A methionine on a target helix lay at the centre of the site, flanked by tyrosines, charged side chains and a glycine-rich loop. The target was a CBS domain-containing protein, and the starting design was a 68-residue minibinder that faced it with its second and third helices. All structures and binding outcomes came from computed models of the complex, and none was measured.

Target sequence: MKTDVIASIMTKNVICVSPKQKLLDVKHIYEKKNFHHHIPVTENDKLVGMISLADFMYGVNGAGPADDNEIYTKKAVEDIMMPHPKYVGPNETIDDIAEKLTKGRYRALPVVEDNKMIGIVTTADVIRYYLNKHK

Starting binder: EEEEEEEEEEEEELEALRRALQRAMEEAKNRASLLRAILRLKQSIPKSMAKQFAELAEDFWDEFLARQ

Predicted starting complex, target first:
């Protein structure tokens, strides 16, 4: 490729959840996994939602930190997720995405091709790209 | 007069929550301990502040991750 595009810097090994998964799974992801700020929600590889920590906190209401609170197994991801999340295509330029991230206070954007989630691009990815370009 | 007093109380409560979240972020050993502290703090807040707390907690969570 002669033009630097999102596909060249995106993270492909993205931790996702499904709409039917319980909030306990989301809690454990926050506790244990390395991930990019938001957790994509996918169904048959298609992006159907996103969960931020704020969405999670609001969705668990008054539940405390103990795993045995019934909210964590009673509510599903689809009950709290942000449906129809913003996303980008893999062939969009890094410059265009840098502008979107700066203006929208986004820290991460899912990358979608042919209605399937294929990766995630973060502000860190973009910053790293520009730092390496100036070497 | 009564509205001003309620508004001042909300600002004091929000500032107290911000200080508690700041301490939780500074004292946390890892992301699991931070999440547990945030969830404990959430149990003690009034429903009227739930959205504000969630957004504020996310800001401190993101700052903690950036420092890792």
């Amino acid at each position: 490729m002669k033009t630097d595009v999102i596909a060249s810097i995106m993270t492909k090994n993205v931790i996702c959840v499904s709409p039917k998964q319980k909030l306990l799974d989301v809690k454990h992801i926050y506790e244990k996994k390395n991930f990019h700020h938001h957790i994509p929600v996918t169904e048959n590889d298609k992006l159907v939602g996103m969960i931020s920590l704020a969405d999670f906190m609001y969705g668990v209401n008054g539940a405390g930190p103990a795993d045995d609170n019934e909210i964590y197994t009673k509510k599903a991801v689809e009950d709290i997720m942000m449906p129809h999340p913003k996303y980008v295509g893999p062939n969009e330029t890094i410059d265009d995405i840098a502008e979107k991230l700066t203006k929208g206070r986004y820290r991460a954007l899912p990358v979608v091709e042919d209605n399937k989630m294929i990766g995630i691009v973060t502000t860190a990815d973009v910053i790293r790209y520009y730092l390496n370009k100036h070497k | 007069e009564e509205e001003e007093e309620e508004e001042e109380e909300e600002e004091e409560e929000l500032e107290a929550l911000r200080r508690a979240l700041q301490r939780a972020m500074e004292e946390a050993k890892n992301r699991a301990s931070l999440l547990r502290a945030i969830l404990r703090l959430k149990q003690s807040i009034p429903k009227s502040m739930a959205k504000q707390f969630a957004e504020l907690a996310e800001d401190f969570w993101d700052e903690f991750l950036a420092r890792q």

Each trial modified the parent, meaning the best design up to that point. In trial 1, swapping binder alanine 32 to lysine raised predicted binding. Both side chains rested against target Glu31 from helix 2. No salt bridge appeared, although a positive charge beside this acidic residue plausibly helped. Binder Arg36 also came close to the like-charged target Lys27. The swap was kept.

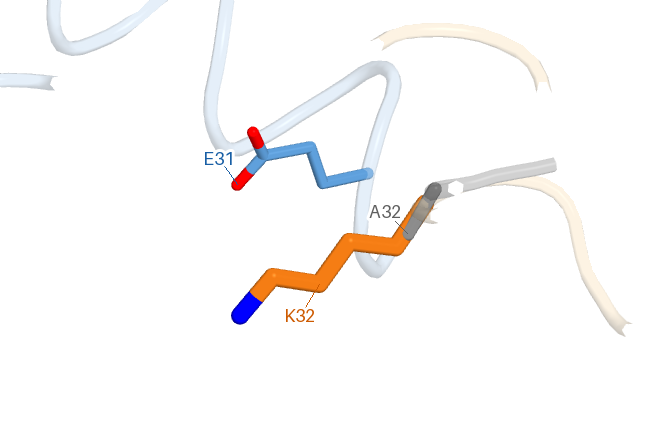
Alanine 32 to lysine beside target Glu31, with the old side chain in gray, the new one in orange and the target in blue. Here and below, any dashes link polar atoms that lie close in one sampled model; the text goes by what most predictions agree on, which may be fewer bonds.

Trial 2 combined arginine 36 to serine with lysine 51 to arginine, and was predicted to outperform the parent. Ser36 still touched target Pro65, giving up a hydrogen bond to its backbone but removing the charge near target Lys27. On helix 3, Arg51 retained the contact with target Tyr58 and added a salt bridge to Asp55. Either swap could have produced the gain, and both were carried forward.

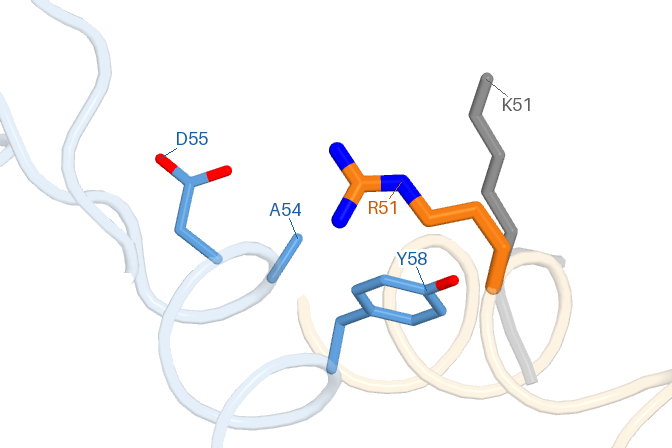
Lysine 51 to arginine, with target Ala54, Asp55 and Tyr58.

The arginine 31 to lysine variant of trial 3 was modelled to bind less tightly than the parent. From helix 2, Arg31 had lain against target Glu31 and hydrogen-bonded to the backbone of Tyr30 and Lys33. Lysine bonded to the target backbone at Tyr30, Lys32 and Phe35 and left Glu31. Positive charge alone apparently could not replace arginine's reach and bonding geometry.

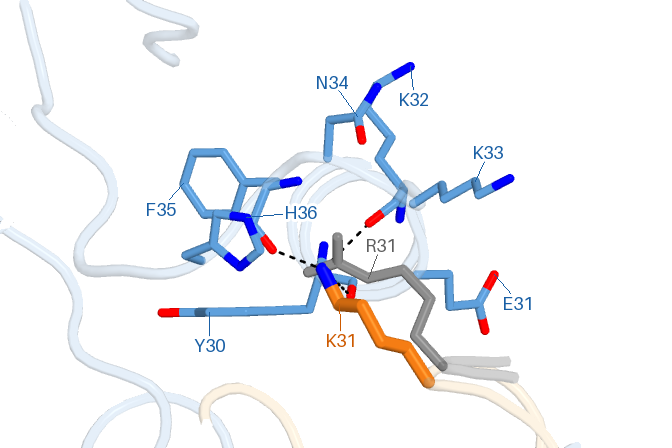
Arginine 31 to lysine, with the target segment from Tyr30 to His36.

In trial 4, arginine 31 to glutamine impaired predicted binding. The shorter, neutral side chain bonded to the backbone of target Lys32, Asn34 and Phe35 in place of Tyr30 and Lys33. Farther away, binder Glu58 lost its hydrogen bond to target His38.

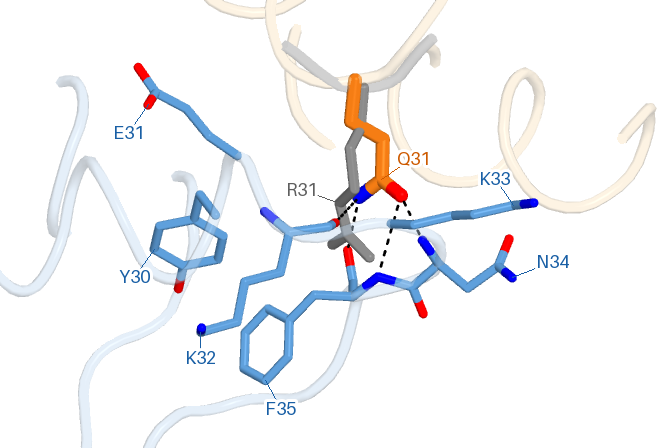
Arginine 31 to glutamine, with the target segment from Tyr30 to Phe35.

Trial 5, arginine 31 to proline, gave a poorer predicted binder than the parent. Proline touched target Glu31 but could not donate hydrogen bonds, and it may also have strained the helix. All three replacements lacked the bond to the target Lys33 backbone, suggesting that this interaction mattered. Arg31 was retained.

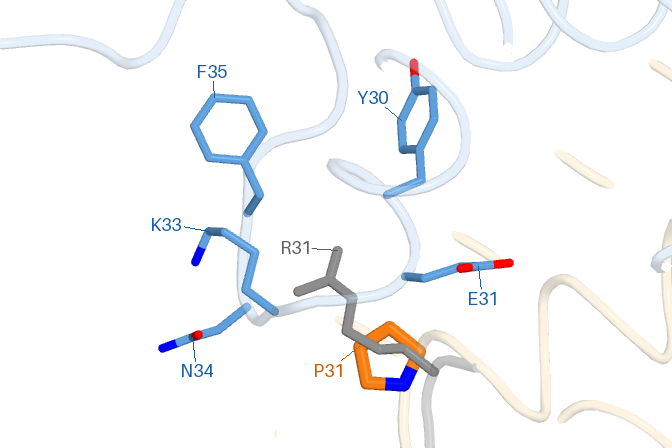
Arginine 31 to proline, near target Tyr30, Glu31 and Lys33.

The trial 6 variant, leucine 35 to aspartate with arginine 51 to methionine, was predicted to be a far weaker binder. In the parent, Leu35 on helix 2 had nestled against target Glu31 and Met57, while Arg51 had paired with target Asp55. The variant could not be placed reliably on the target, so its contacts were unknown. A carboxylate between a glutamate and a methionine was chemically a poor match, but neither swap was tested alone. Both were dropped.

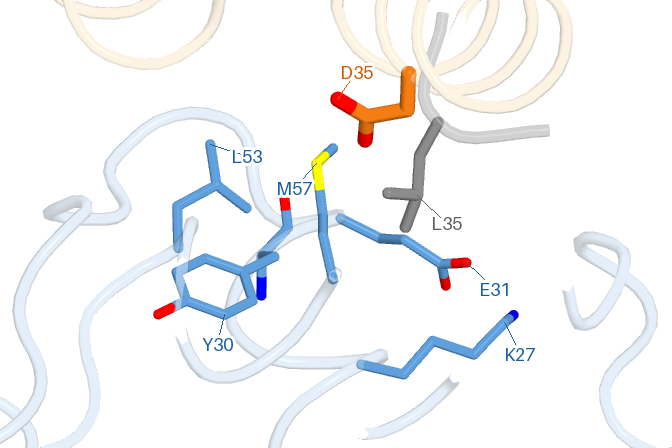
Leucine 35 to aspartate, with target Lys27, Tyr30, Glu31, Leu53 and Met57.

Swapping leucine 65 to glutamate in trial 7 lowered predicted binding. Leu65, near the end of helix 3, had leaned on target His36, whereas glutamate only grazed the loop from Lys33 to His36. The loss of nonpolar contact with the histidine ring was a likely cause, and leucine stayed.

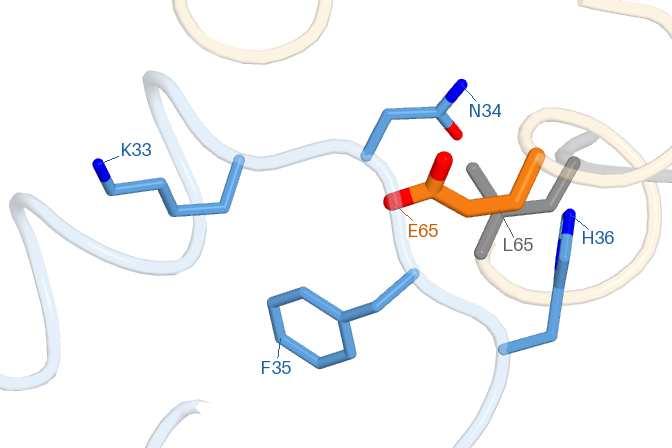
Leucine 65 to glutamate, beside target Lys33, Asn34, Phe35 and His36.

Trial 8, lysine 42 to asparagine, outperformed the parent in the predictions. Lys42 on helix 2 had hydrogen-bonded to the backbone of target Met57 and Asn61. Asn42 kept the Met57 bond, engaged Asn61 through both side chain and main chain, and formed a backbone-to-backbone bond with target Gly62. The backbone of binder Ile45 also gained a bond to Asn61. The compact amide probably let the binder settle closer to this target loop. This variant became the parent.

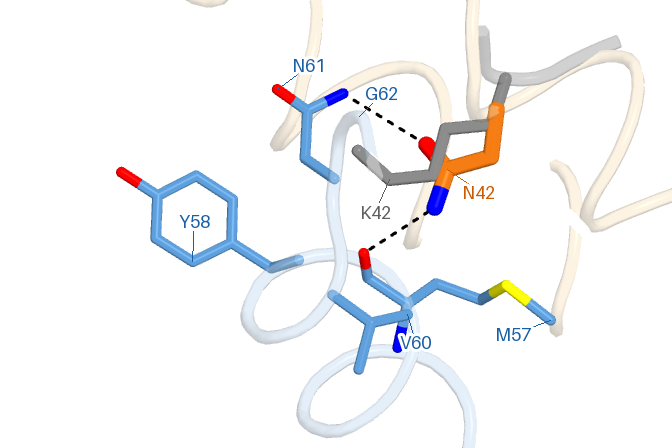
Lysine 42 to asparagine, with target Met57, Asn61 and Gly62.

In trial 9, the aspartate 62 to glutamate variant was expected to bind about as tightly as the parent. Either acid on helix 3 formed a salt bridge with target Arg107, whose flexible side chain presumably accommodated the extra length. The swap was not adopted.

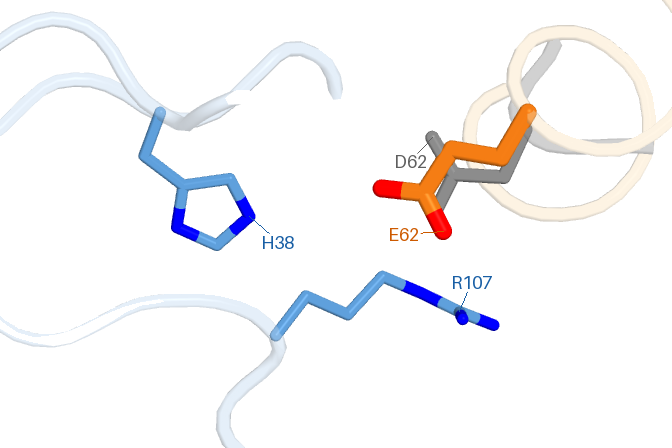
Aspartate 62 to glutamate, with target His38 and Arg107.

Predicted binding in trial 10, alanine 57 to tryptophan, was severely impaired. Ala57 on helix 3 had only skimmed target Leu53 and Met57. Tryptophan pressed against both and hydrogen-bonded to the Leu53 backbone, but binder Glu58 lost its own bond to that backbone and binder Trp61 lost contact with target Tyr30. The large ring seemed to gain its contacts at the expense of its neighbours, and it was discarded.

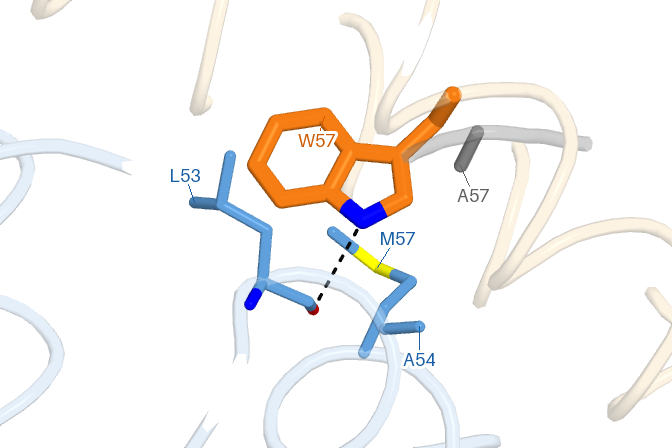
Alanine 57 to tryptophan, with target Leu53, Ala54 and Met57.

Trial 11, arginine 51 to isoleucine, gave a binder predicted to be equivalent to the parent. Isoleucine maintained contact with target Tyr58 without the salt bridge to Asp55, implying that the charge pair contributed little here. The parent was unchanged.

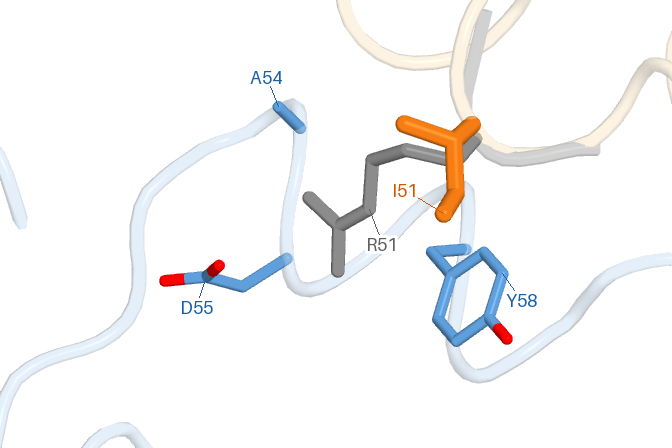
Arginine 51 to isoleucine, with target Ala54, Asp55 and Tyr58.

The alanine 57 to valine variant of trial 12 was computed to be a weaker binder. Valine made fuller contact with target Leu53 and Met57, yet the bond from binder Glu58 to the Leu53 backbone again disappeared, as did a bond from binder Asn42 to target Asn61. Together with the tryptophan result, this suggested that there was little spare room at position 57, where alanine remained.

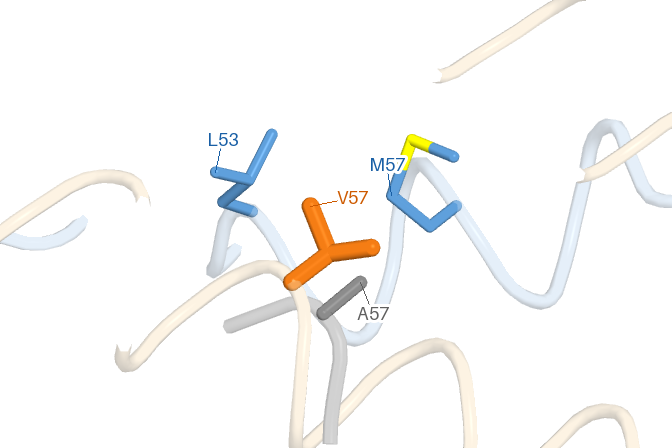
Alanine 57 to valine, with target Leu53 and Met57.

When isoleucine 45 was swapped to threonine in trial 13, predicted binding stayed about the same. This residue, in the loop between helices 2 and 3, bonded to target Asn61 through its backbone in both designs, which probably explained the tolerance. The parent kept Ile45.

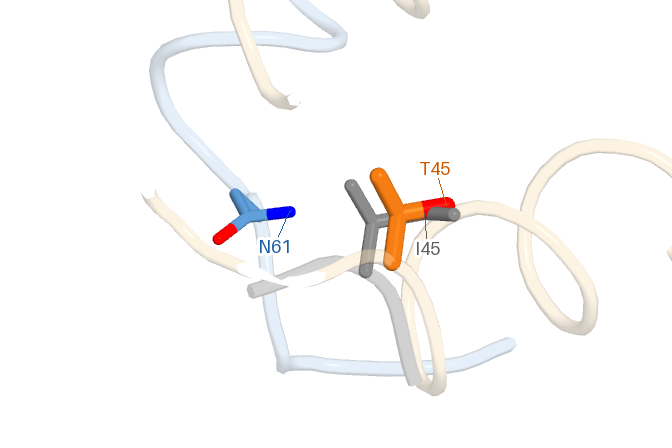
Isoleucine 45 to threonine, beside target Asn61.

Trial 14, arginine 51 to glutamine, roughly matched the parent in predicted binding. Like isoleucine, glutamine gave up the salt bridge to target Asp55 and still lay against Tyr58. Covering the tyrosine ring appeared sufficient, whether the side chain was charged, polar or aliphatic. Arg51 stayed in place.

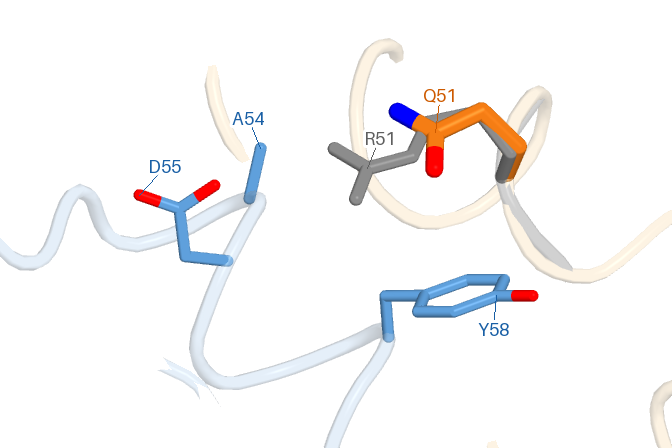
Arginine 51 to glutamine, with target Ala54, Asp55 and Tyr58.

The leucine 39 to arginine variant of trial 15 was modelled to bind far less tightly. Leu39 on helix 2 had sat among target Lys27, Met57, Gly64 and Pro65. Arginine retained Met57 and Pro65 and hydrogen-bonded to target Tyr72, but lost Lys27 and Gly64, while binder Leu35 parted from target Tyr30. A long cation probably suited neither this largely nonpolar recess nor the nearby lysine. The swap was rejected.

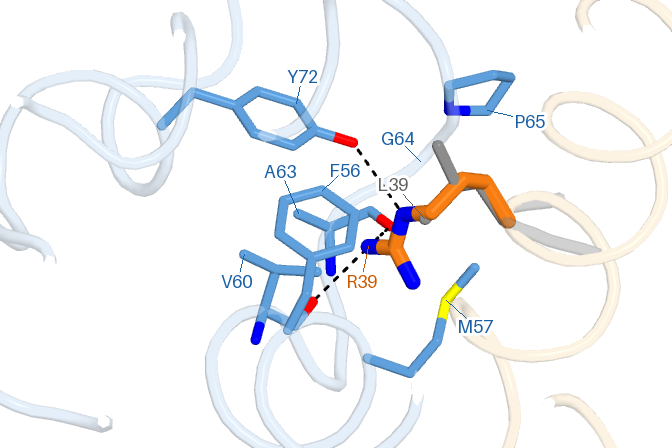
Leucine 39 to arginine, with target Met57, Gly64, Pro65 and Tyr72.

In trial 16, leucine 39 to isoleucine together with glutamate 58 to isoleucine impaired predicted binding. Ile39 kept the leucine's contacts except for target Lys27. On helix 3, Ile58 still touched target Leu53 and Ala54 but could not reproduce the glutamate's hydrogen bonds to His38 and the Leu53 backbone. Binder Asn42 also lost its bond to target Gly62. The cost could not be assigned to either swap, and neither was kept.

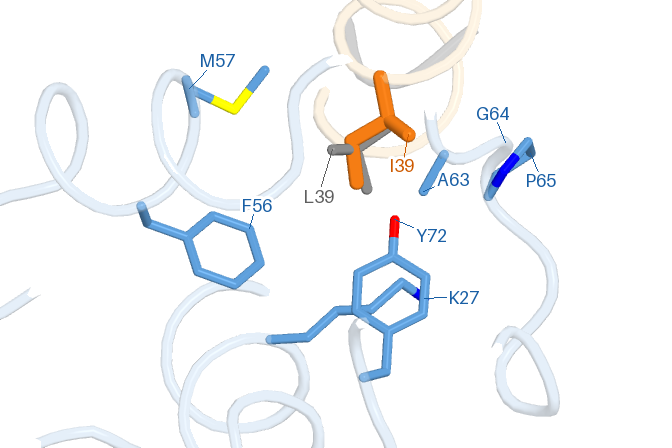
Leucine 39 to isoleucine, with target Lys27, Met57, Gly64 and Pro65.

Trial 17, binder alanine 54 to phenylalanine, produced a far poorer predicted binder. Both side chains projected from helix 3 onto target Ala54, Met57 and Tyr58. With the ring present, however, binder Leu39 lost contact with target Lys27 and Met57, and binder Leu35 with target Tyr30. The added bulk may have wedged that part of helix 2 out of position. Alanine was retained.

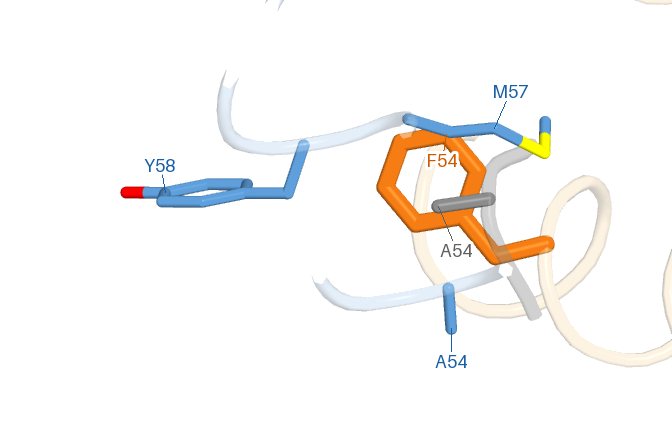
Binder alanine 54 to phenylalanine, with target Ala54, Met57 and Tyr58.

The trial 18 variant, isoleucine 38 to methionine with arginine 40 to methionine, was predicted to be about equivalent to the parent. Both positions lay on helix 2. Ile38 had rested on target Met57, whereas Met38 only brushed Met57 and Leu53. Met40 touched target Pro65 as arginine had. The swaps may have been individually neutral or may have offset each other, and they were not carried forward.

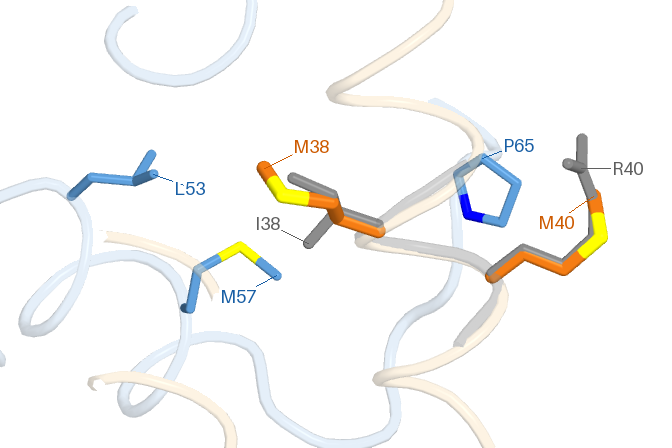
Isoleucine 38 to methionine and arginine 40 to methionine, with target Leu53, Met57 and Pro65.

The best design overall came from trial 8 and carried alanine 32 to lysine, arginine 36 to serine, lysine 42 to asparagine and lysine 51 to arginine. It was predicted to bind far better than the starting design, and its interface was modelled with confidence.

Final binder: EEEEEEEEEEEEELEALRRALQRAMEEAKNRKSLLSAILRLNQSIPKSMARQFAELAEDFWDEFLARQ

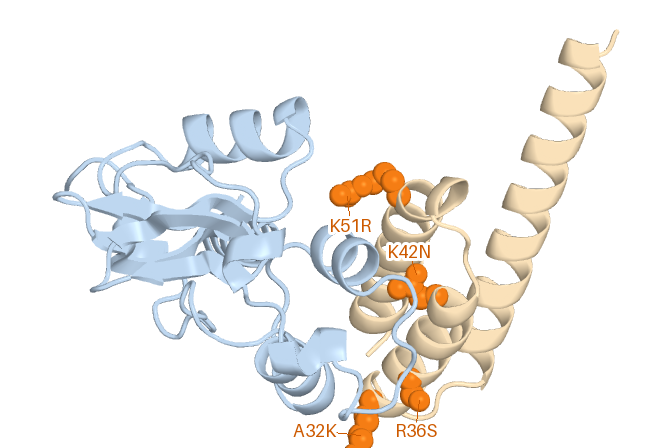
The final complex, with the target in pale blue, the binder in pale orange and the side chains that differ from the start as orange spheres.

Overall, the predictions favored a binder that fitted closely around target Met57. On helix 2, this meant leucine at position 39 and, less certainly, at 35. On helix 3, it meant side chains as small as alanine at 54 and 57. Around that centre, the models preferred Arg31 bonded to the target Lys33 backbone, Lys32 beside target Glu31, Asn42 against target Asn61 and Gly62, and Leu65 on target His36. Ser36 and Glu58 were supported only by paired swaps, and Trp61, which lay on target Tyr30 and Leu53, was never varied.

The predictions tolerated either acid at binder position 62 opposite target Arg107, varied side chains at 51 over target Tyr58, and isoleucine or threonine at 45. They argued most strongly against aromatic bulk at 54 or 57, arginine at 39 and, tentatively, an acid at 35.